# Designing a minibinder for an ArsR family transcriptional regulator

The target is a bacterial transcriptional regulator of the ArsR family.

Target sequence: MDIKKAKNISFEEEAEIFKILGHPMRLKIVCGLLGEGLCVSDIEDCLGEPQPKISQHLAILRAKGIVRAEREGQNIRYRVVHPLVIKIAKLLEREKLKD

Starting binder: MTIDEVESKKRERAQRIKDPDLREAFLAIIDEGIGIAREIAAGLSDDPSFKEVSEDELAKTFYLLLLALGLMMMEKAQ

Every structure and binding outcome here is a computed prediction, with no laboratory measurement behind it.

## 1. K10F/M72K

The starting binder is our first working design. Its K10, in helix 1, forms a salt bridge with target E95 and touches L97. Its M72, in helix 3, rests against target L84, K87 and L91. Is K10F/M72K beneficial, detrimental or neutral?

Prediction: Strongly detrimental. The variant has no reliable placement on the target. Losing a salt bridge and putting a positive charge beside target K87 could both contribute.

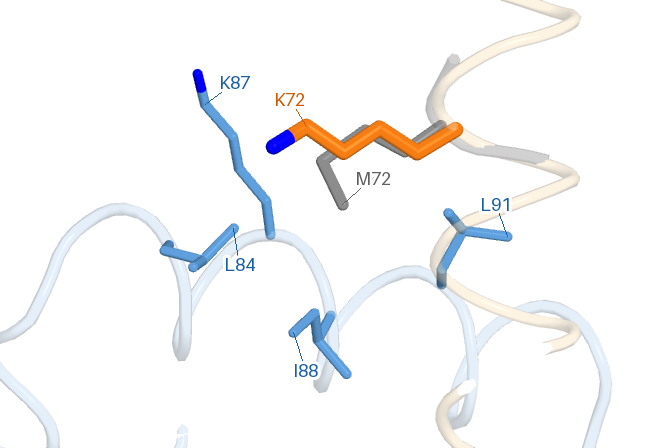
M72K beside target L84, K87, I88 and L91, with the old side chain gray, the new one orange and target residues blue. These views use one predicted model apiece and draw its polar contacts as dashes; the text follows the consensus of the predictions, so the two can differ.

## 2. S49A/E75F

Binder loop residue S49 grazes target H23 and R26. In helix 3, E75 pairs with target R94 but also lies near the negative E95. How is S49A/E75F expected to bind relative to the working design?

Prediction: Likely much more weakly. The bound arrangement is uncertain. Phenylalanine cannot keep the bridge to target R94, which may matter, though S49A could share the blame.

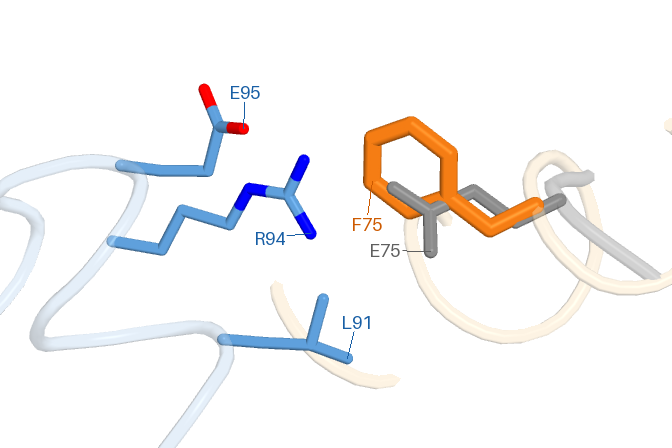
E75F with target L91, R94 and E95.

## 3. R13K/E57L

Binder R13, in helix 1, bridges to target E95 while sitting near the positive R94. Binder E57, in helix 3, brushes target P24. Can R13K/E57L out-bind the working design?

Prediction: No, it falls far short. No dependable complex emerges. Lysine preserves the charge and E57 makes little contact, so the old interactions do not explain so large a drop.

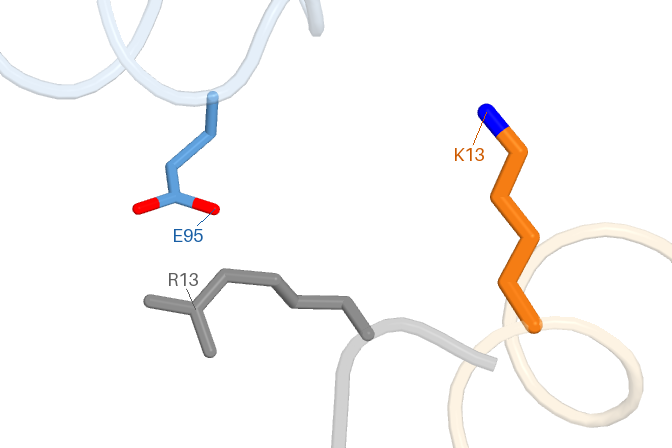
R13K near target E95, with the variant overlaid on the earlier design's pose.

## 4. T61N/L65F

In the binder's helix 3, T61 fits against target G22, P24 and L27, and L65 against target F18, L21 and L27. Is binding better after T61N/L65F, or not?

Prediction: Not better, and in fact far worse. The binder cannot be positioned with confidence. This largely nonpolar patch may reject the polar amide, the bulky ring or both.

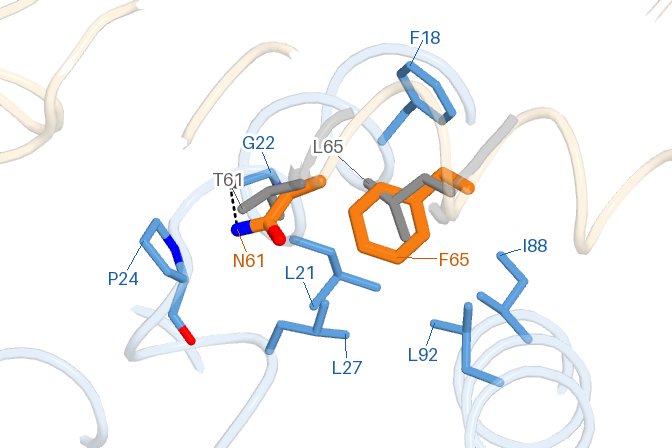
L65F and T61N among target F18, L21, G22, P24, L27, I88 and L92.

## 5. F50S/L69V

The binder's loop lays F50 against target K19 and H23, while L69 in helix 3 meets target F18 and I88. Is F50S/L69V going to bind worse?

Prediction: Yes, much worse. Its contacts are too uncertain to read. Both substitutions shrink a hydrophobic side chain, so lost packing is a plausible cause.

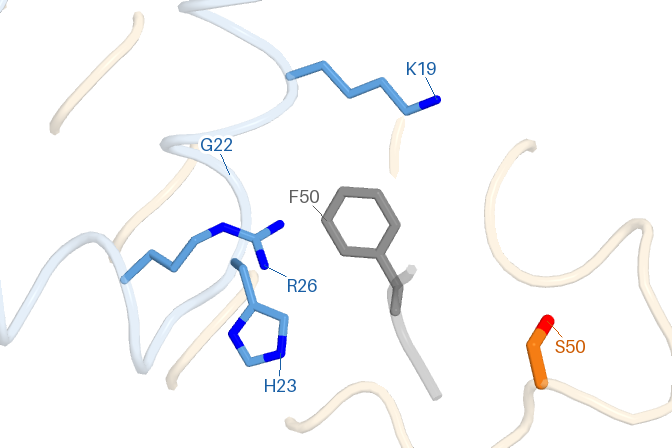
F50S with target K19, G22, H23 and R26, the variant overlaid on the earlier design's pose.

## 6. S49D/M72L

Binder S49 only skims target H23 and R26, and binder M72 contacts target L84, K87 and L91. Which label fits S49D/M72L: beneficial, detrimental or neutral?

Prediction: Beneficial. D49 gains a salt bridge with target R26, while L72 keeps target K87 and L91 but leaves L84. The new charge pair is an appealing explanation, though the less flexible leucine may also help. Both substitutions enter the working design.

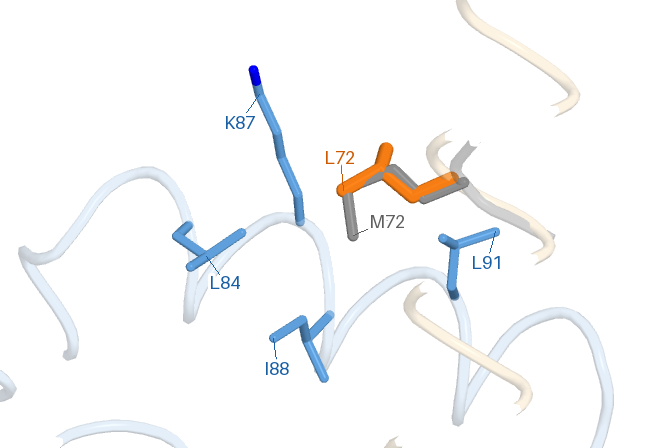
M72L with target L84, K87, I88 and L91.

## 7. E52S/L72V

Binder loop residue E52 just reaches target K53, and the new L72 leans on target K87 and L91. What binding outcome should we expect from E52S/L72V?

Prediction: Likely impaired. S52 brushes target H23 and V72 keeps leucine's partners, but binder L69 loses target F18. The shorter valine may disturb packing along helix 3, and removing an acid near target K53 may cost some attraction.

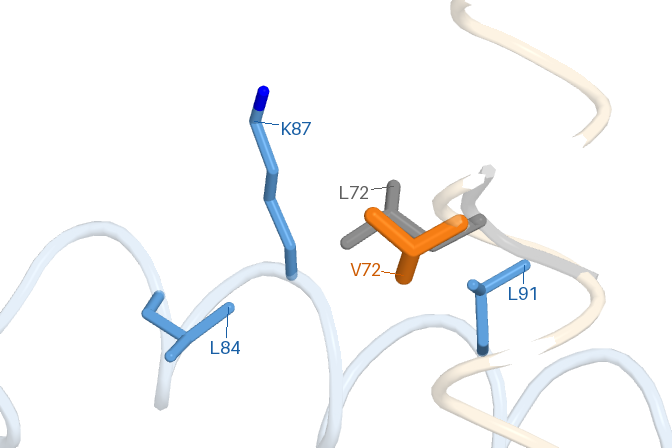
L72V with target L84, K87 and L91.

## 8. D49W/E75W

Binder D49 and E75 form salt bridges with target R26 and R94, respectively. Can D49W/E75W beat the working design?

Prediction: No, it trails by a wide margin. No trustworthy binding mode appears. Tryptophan can stack against arginine, but here the lost charges or the added bulk seem to outweigh any such benefit.

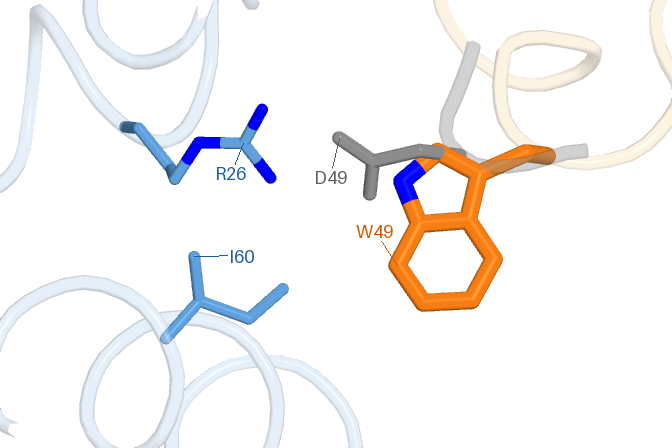
D49W with target R26 and I60, the variant overlaid on the earlier design's pose.

## 9. L69Y/L72M

Binder L69 touches target F18, and one helical turn along, L72 touches target K87 and L91. Does L69Y/L72M improve binding, or not?

Prediction: No improvement; it is about unchanged. Y69 still meets target F18, and M72 adds target L84. The replacements appear to do similar work, though opposing effects could cancel. Neither is kept.

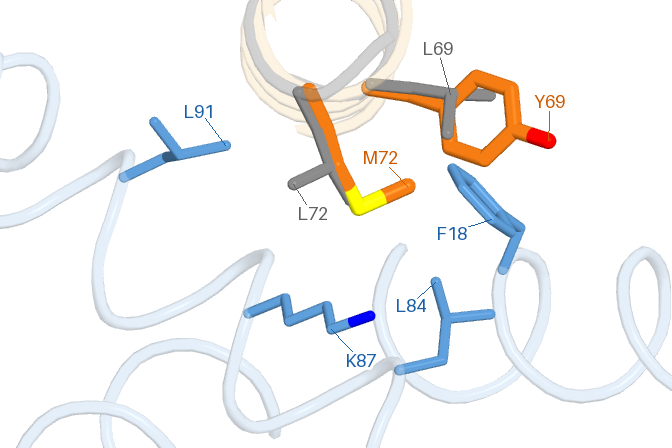
L72M and L69Y with target F18, L84, K87 and L91.

## 10. K9Y/R13N

In the binder's helix 1, K9 grazes target E95 and K96, while R13 bridges to target E95 close to R94. Will K9Y/R13N bind worse?

Prediction: No, about equally. Neither new residue holds a steady contact, and the binder shifts. Its A25 and I29 reach target F11, with I29 also meeting target F18. Meanwhile binder K10 loses target E95, and binder D47 and F50 lose target K19. New packing may offset those losses, and the working design stands.

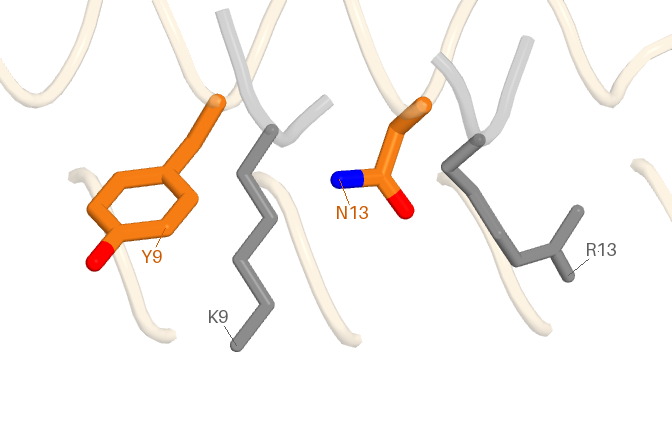
R13N and K9Y, with the old binder overlaid on the new pose and no target residue near enough to draw.

## 11. F50Q/E52R

In the binder's loop, F50 lies against target K19 and H23, and E52 lightly touches target K53. Is F50Q/E52R beneficial, detrimental or neutral?

Prediction: Highly detrimental. Q50 retains only target H23, and R52 puts a positive charge near target K53. The binder moves, gaining contacts with target H57, L92 and F11 but breaking the salt bridges from its own K10 and D47. Repulsion and the missing ring are both plausible causes.

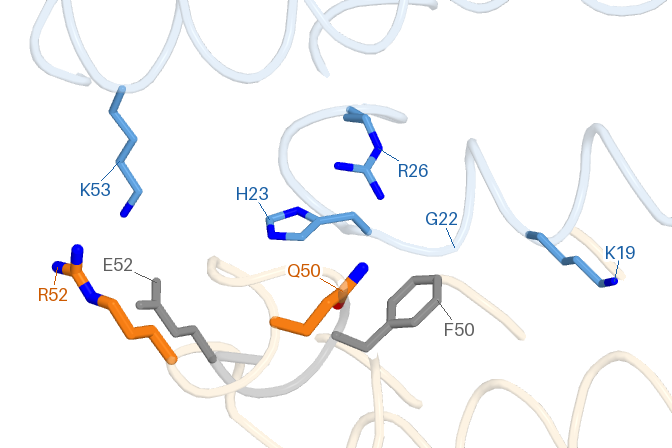
F50Q and E52R with target K19, G22, H23, R26 and K53.

## 12. F50Y/K76N

Binder F50 contacts target K19 and H23, while K76 in helix 3 sits near the like-charged target K87. How should F50Y/K76N compare with the working design?

Prediction: Likely comparable. Y50 preserves the packing and adds hydrogen bonds to target R26 and the K19 backbone. N76 makes no lasting contact. Hydrogen bonds may bring little net gain when they replace bonds to water. The variant is not adopted.

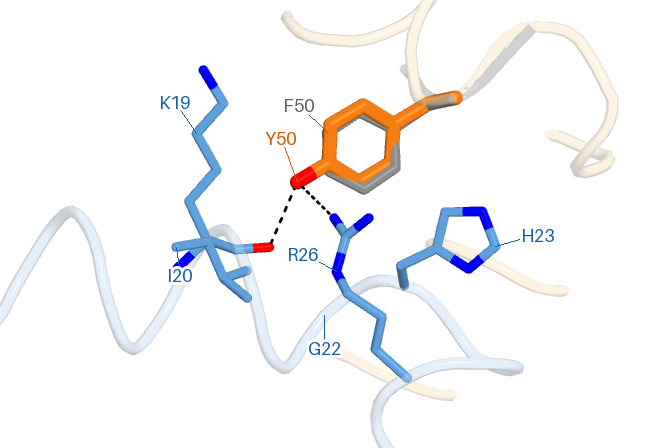
F50Y with target K19, I20, G22, H23 and R26.

## 13. K9N/R13Y

Binder K9 skims target E95 and K96, and binder R13 pairs with target E95 next to R94. Can K9N/R13Y out-bind the working design?

Prediction: Yes, it can. Neither new residue steadily touches the target, and binder L71 loses target E95, so the contacts do not explain the gain. Less positive charge near target R94 and K96 might help, but variant 10 removes the same charges and only ties. Both substitutions join the working design.

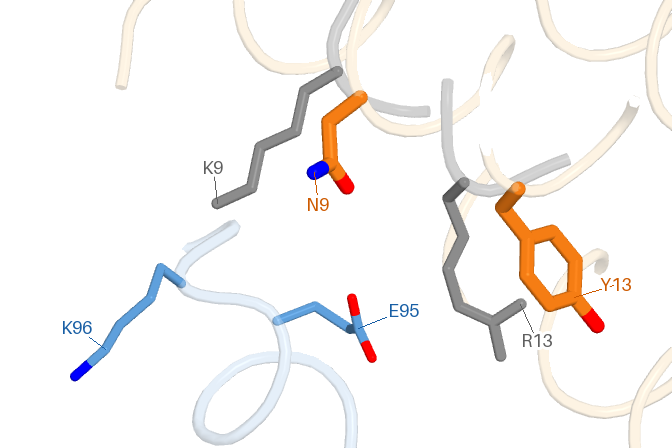
K9N and R13Y with target E95 and K96.

## 14. D21E/L69Y

Binder D21, in helix 2, has no stable target partner, while binder L69 rests on target F18. Is binding better after D21E/L69Y, or not?

Prediction: No, it is worse. E21 stays off the target, Y69 keeps target F18, and binder K10 gains target L97. These contacts reveal no clear cause. Since L69Y is part of a tie in variant 9, D21E or the changed context may matter.

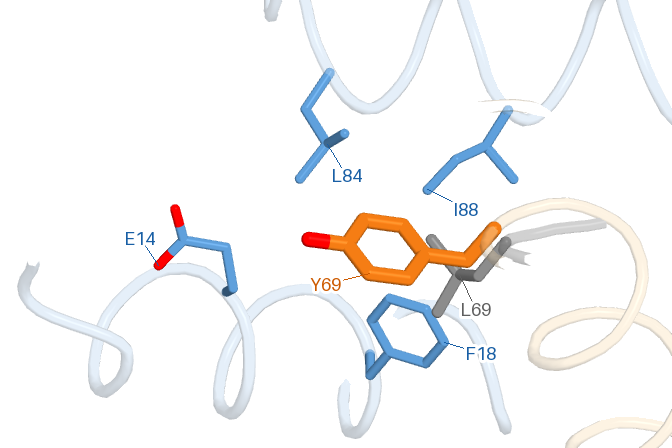
L69Y with target E14, F18, L84 and I88.

## 15. D21E/F62Y

Binder D21 has no steady role at the interface, whereas F62 in helix 3 presses against target K19 and G22. Is D21E/F62Y going to bind worse?

Prediction: Yes, worse. E21 again finds no partner. Y62 keeps both contacts, adds target F18 and hydrogen bonds to the target K19 backbone. Burying a hydroxyl may be costly, or D21E, shared with variant 14, may affect the binder's own structure.

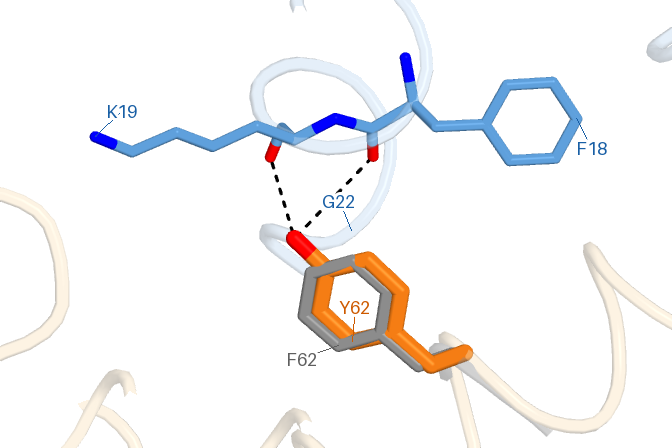
F62Y with target F18, K19 and G22.

## 16. E32I/L72M

Binder E32, in helix 2, makes no consistent target contact. Binder L72 now nestles against target K87, I88 and L91. Is E32I/L72M beneficial, detrimental or neutral?

Prediction: Detrimental. I32 finds no partner, M72 adds target L84, and binder L71 regains target E95. The added contacts do not account for the decline, which might reflect methionine's flexibility or the lost charge on helix 2.

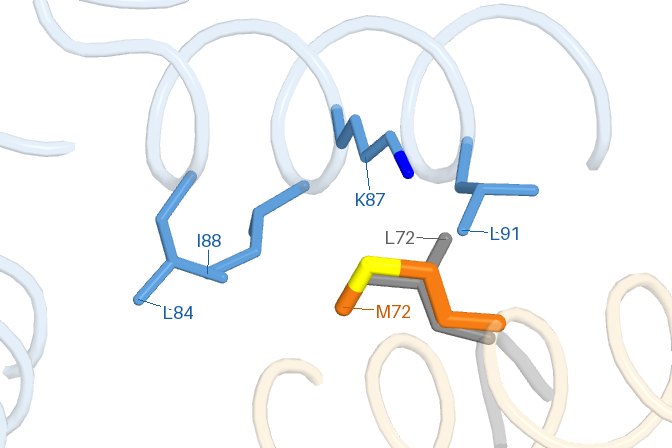
L72M with target L84, K87, I88 and L91.

## 17. T61I/L72F

Binder T61 sits against target G22, P24 and L27, and binder L72 against target K87, I88 and L91. What is the expected effect of T61I/L72F on binding?

Prediction: Likely severely impaired. The variant settles into no convincing pose. Both side chains grow, so crowding at either site could keep helix 3 from seating.

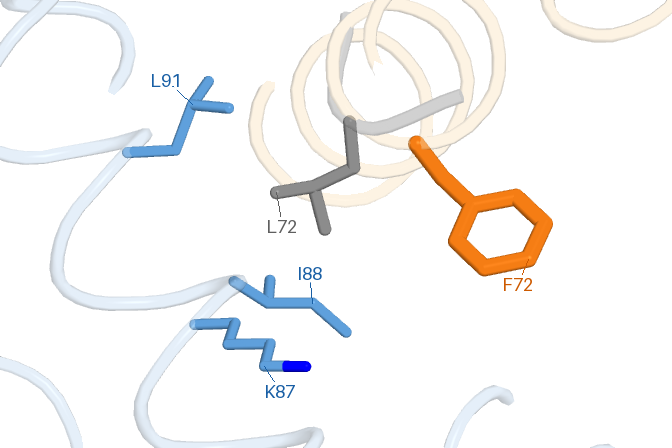
L72F with target K87, I88 and L91, the variant overlaid on the earlier design's pose.

## 18. N9Y/F62Q

Binder N9 has no regular target partner, while binder F62 covers target K19 and G22. Can N9Y/F62Q bind more tightly than the working design?

Prediction: No, it falls far short. Y9 reaches target E95, but Q62 only grazes target G22. Glycine leaves the backbone open for a flat ring to cover, so losing phenylalanine is a likely contributor, although it is not tested alone.

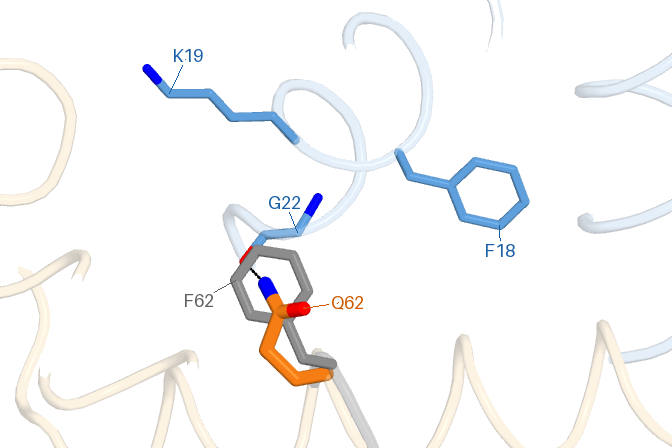
F62Q with target F18, K19 and G22.

## 19. L44Q/L72M

Binder L44, in helix 2, lies along target K19, and binder L72 contacts target K87, I88 and L91. Is binding better after L44Q/L72M, or not?

Prediction: No, it is much worse. M72 trades target I88 for L84, and binder L64 gains target L27 and L92. However, binder Q44, D47 and F50 no longer hold target K19. Leucine may support that lysine's hydrocarbon stem and so organize its neighbors, though L72M could also contribute.

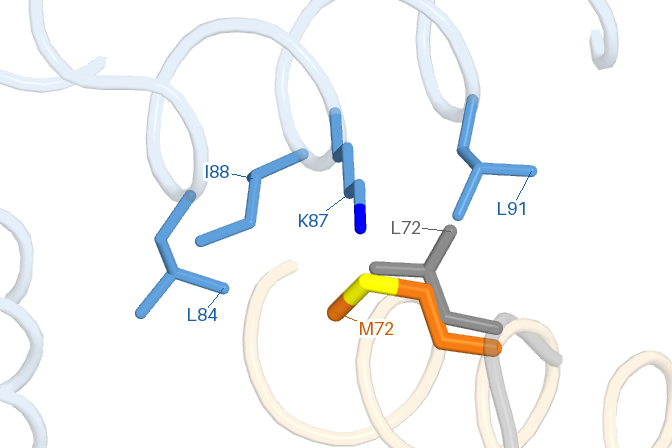
L72M beside target L84, K87, I88 and L91.

## What this target wants

The best design carries K9N/R13Y/S49D/M72L. It is predicted to bind far better than the starting binder, and its interface is modelled with confidence.

Final binder: MTIDEVESNKREYAQRIKDPDLREAFLAIIDEGIGIAREIAAGLSDDPDFKEVSEDELAKTFYLLLLALGLLMMEKAQ

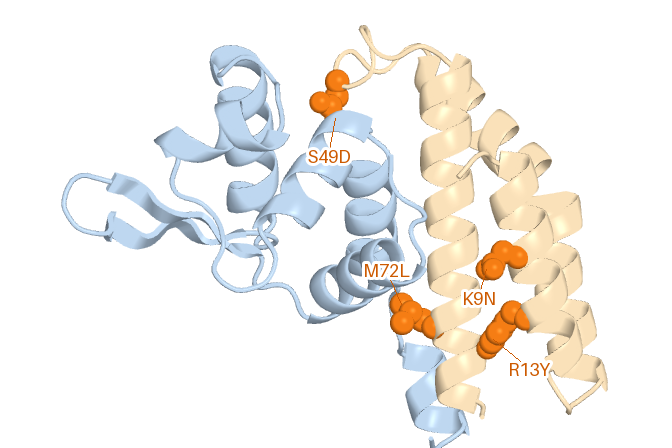
The whole final complex, with the target pale blue, the binder pale orange and side chains that differ from the start as orange spheres.

Every variant changes two residues, so preferences at single positions are inferences. The predictions favor a mostly nonpolar face on binder helix 3. Its T61, F62, L65 and L69 cover the target patch from F18 to L27, while its A68, L71 and L72 meet the target helix bearing K87, I88, L91 and L92. A good fit appears to mean a small threonine at 61, phenylalanine at 62 and leucines at 65, 69 and 72.

Around that core, the predictions favor surrounding target K19 with binder L44, an acidic D47 and an aromatic ring at 50, either phenylalanine or tyrosine. Acids at binder positions 49, 52 and 75 complement target R26, K53 and R94, and binder K10 pairs with target E95. Binder positions 9 and 13 seem to need neither positive charge nor direct contact.

The predictions disfavor variants that crowd binder positions 61, 65 or 72, put nonaromatic polar residues at 44, 50 or 62, remove the acids facing target arginines, or add positive charge beside target K53 or K87. Extra contacts alone are a poor guide, since several variants gain packing or hydrogen bonds with no improvement in predicted binding.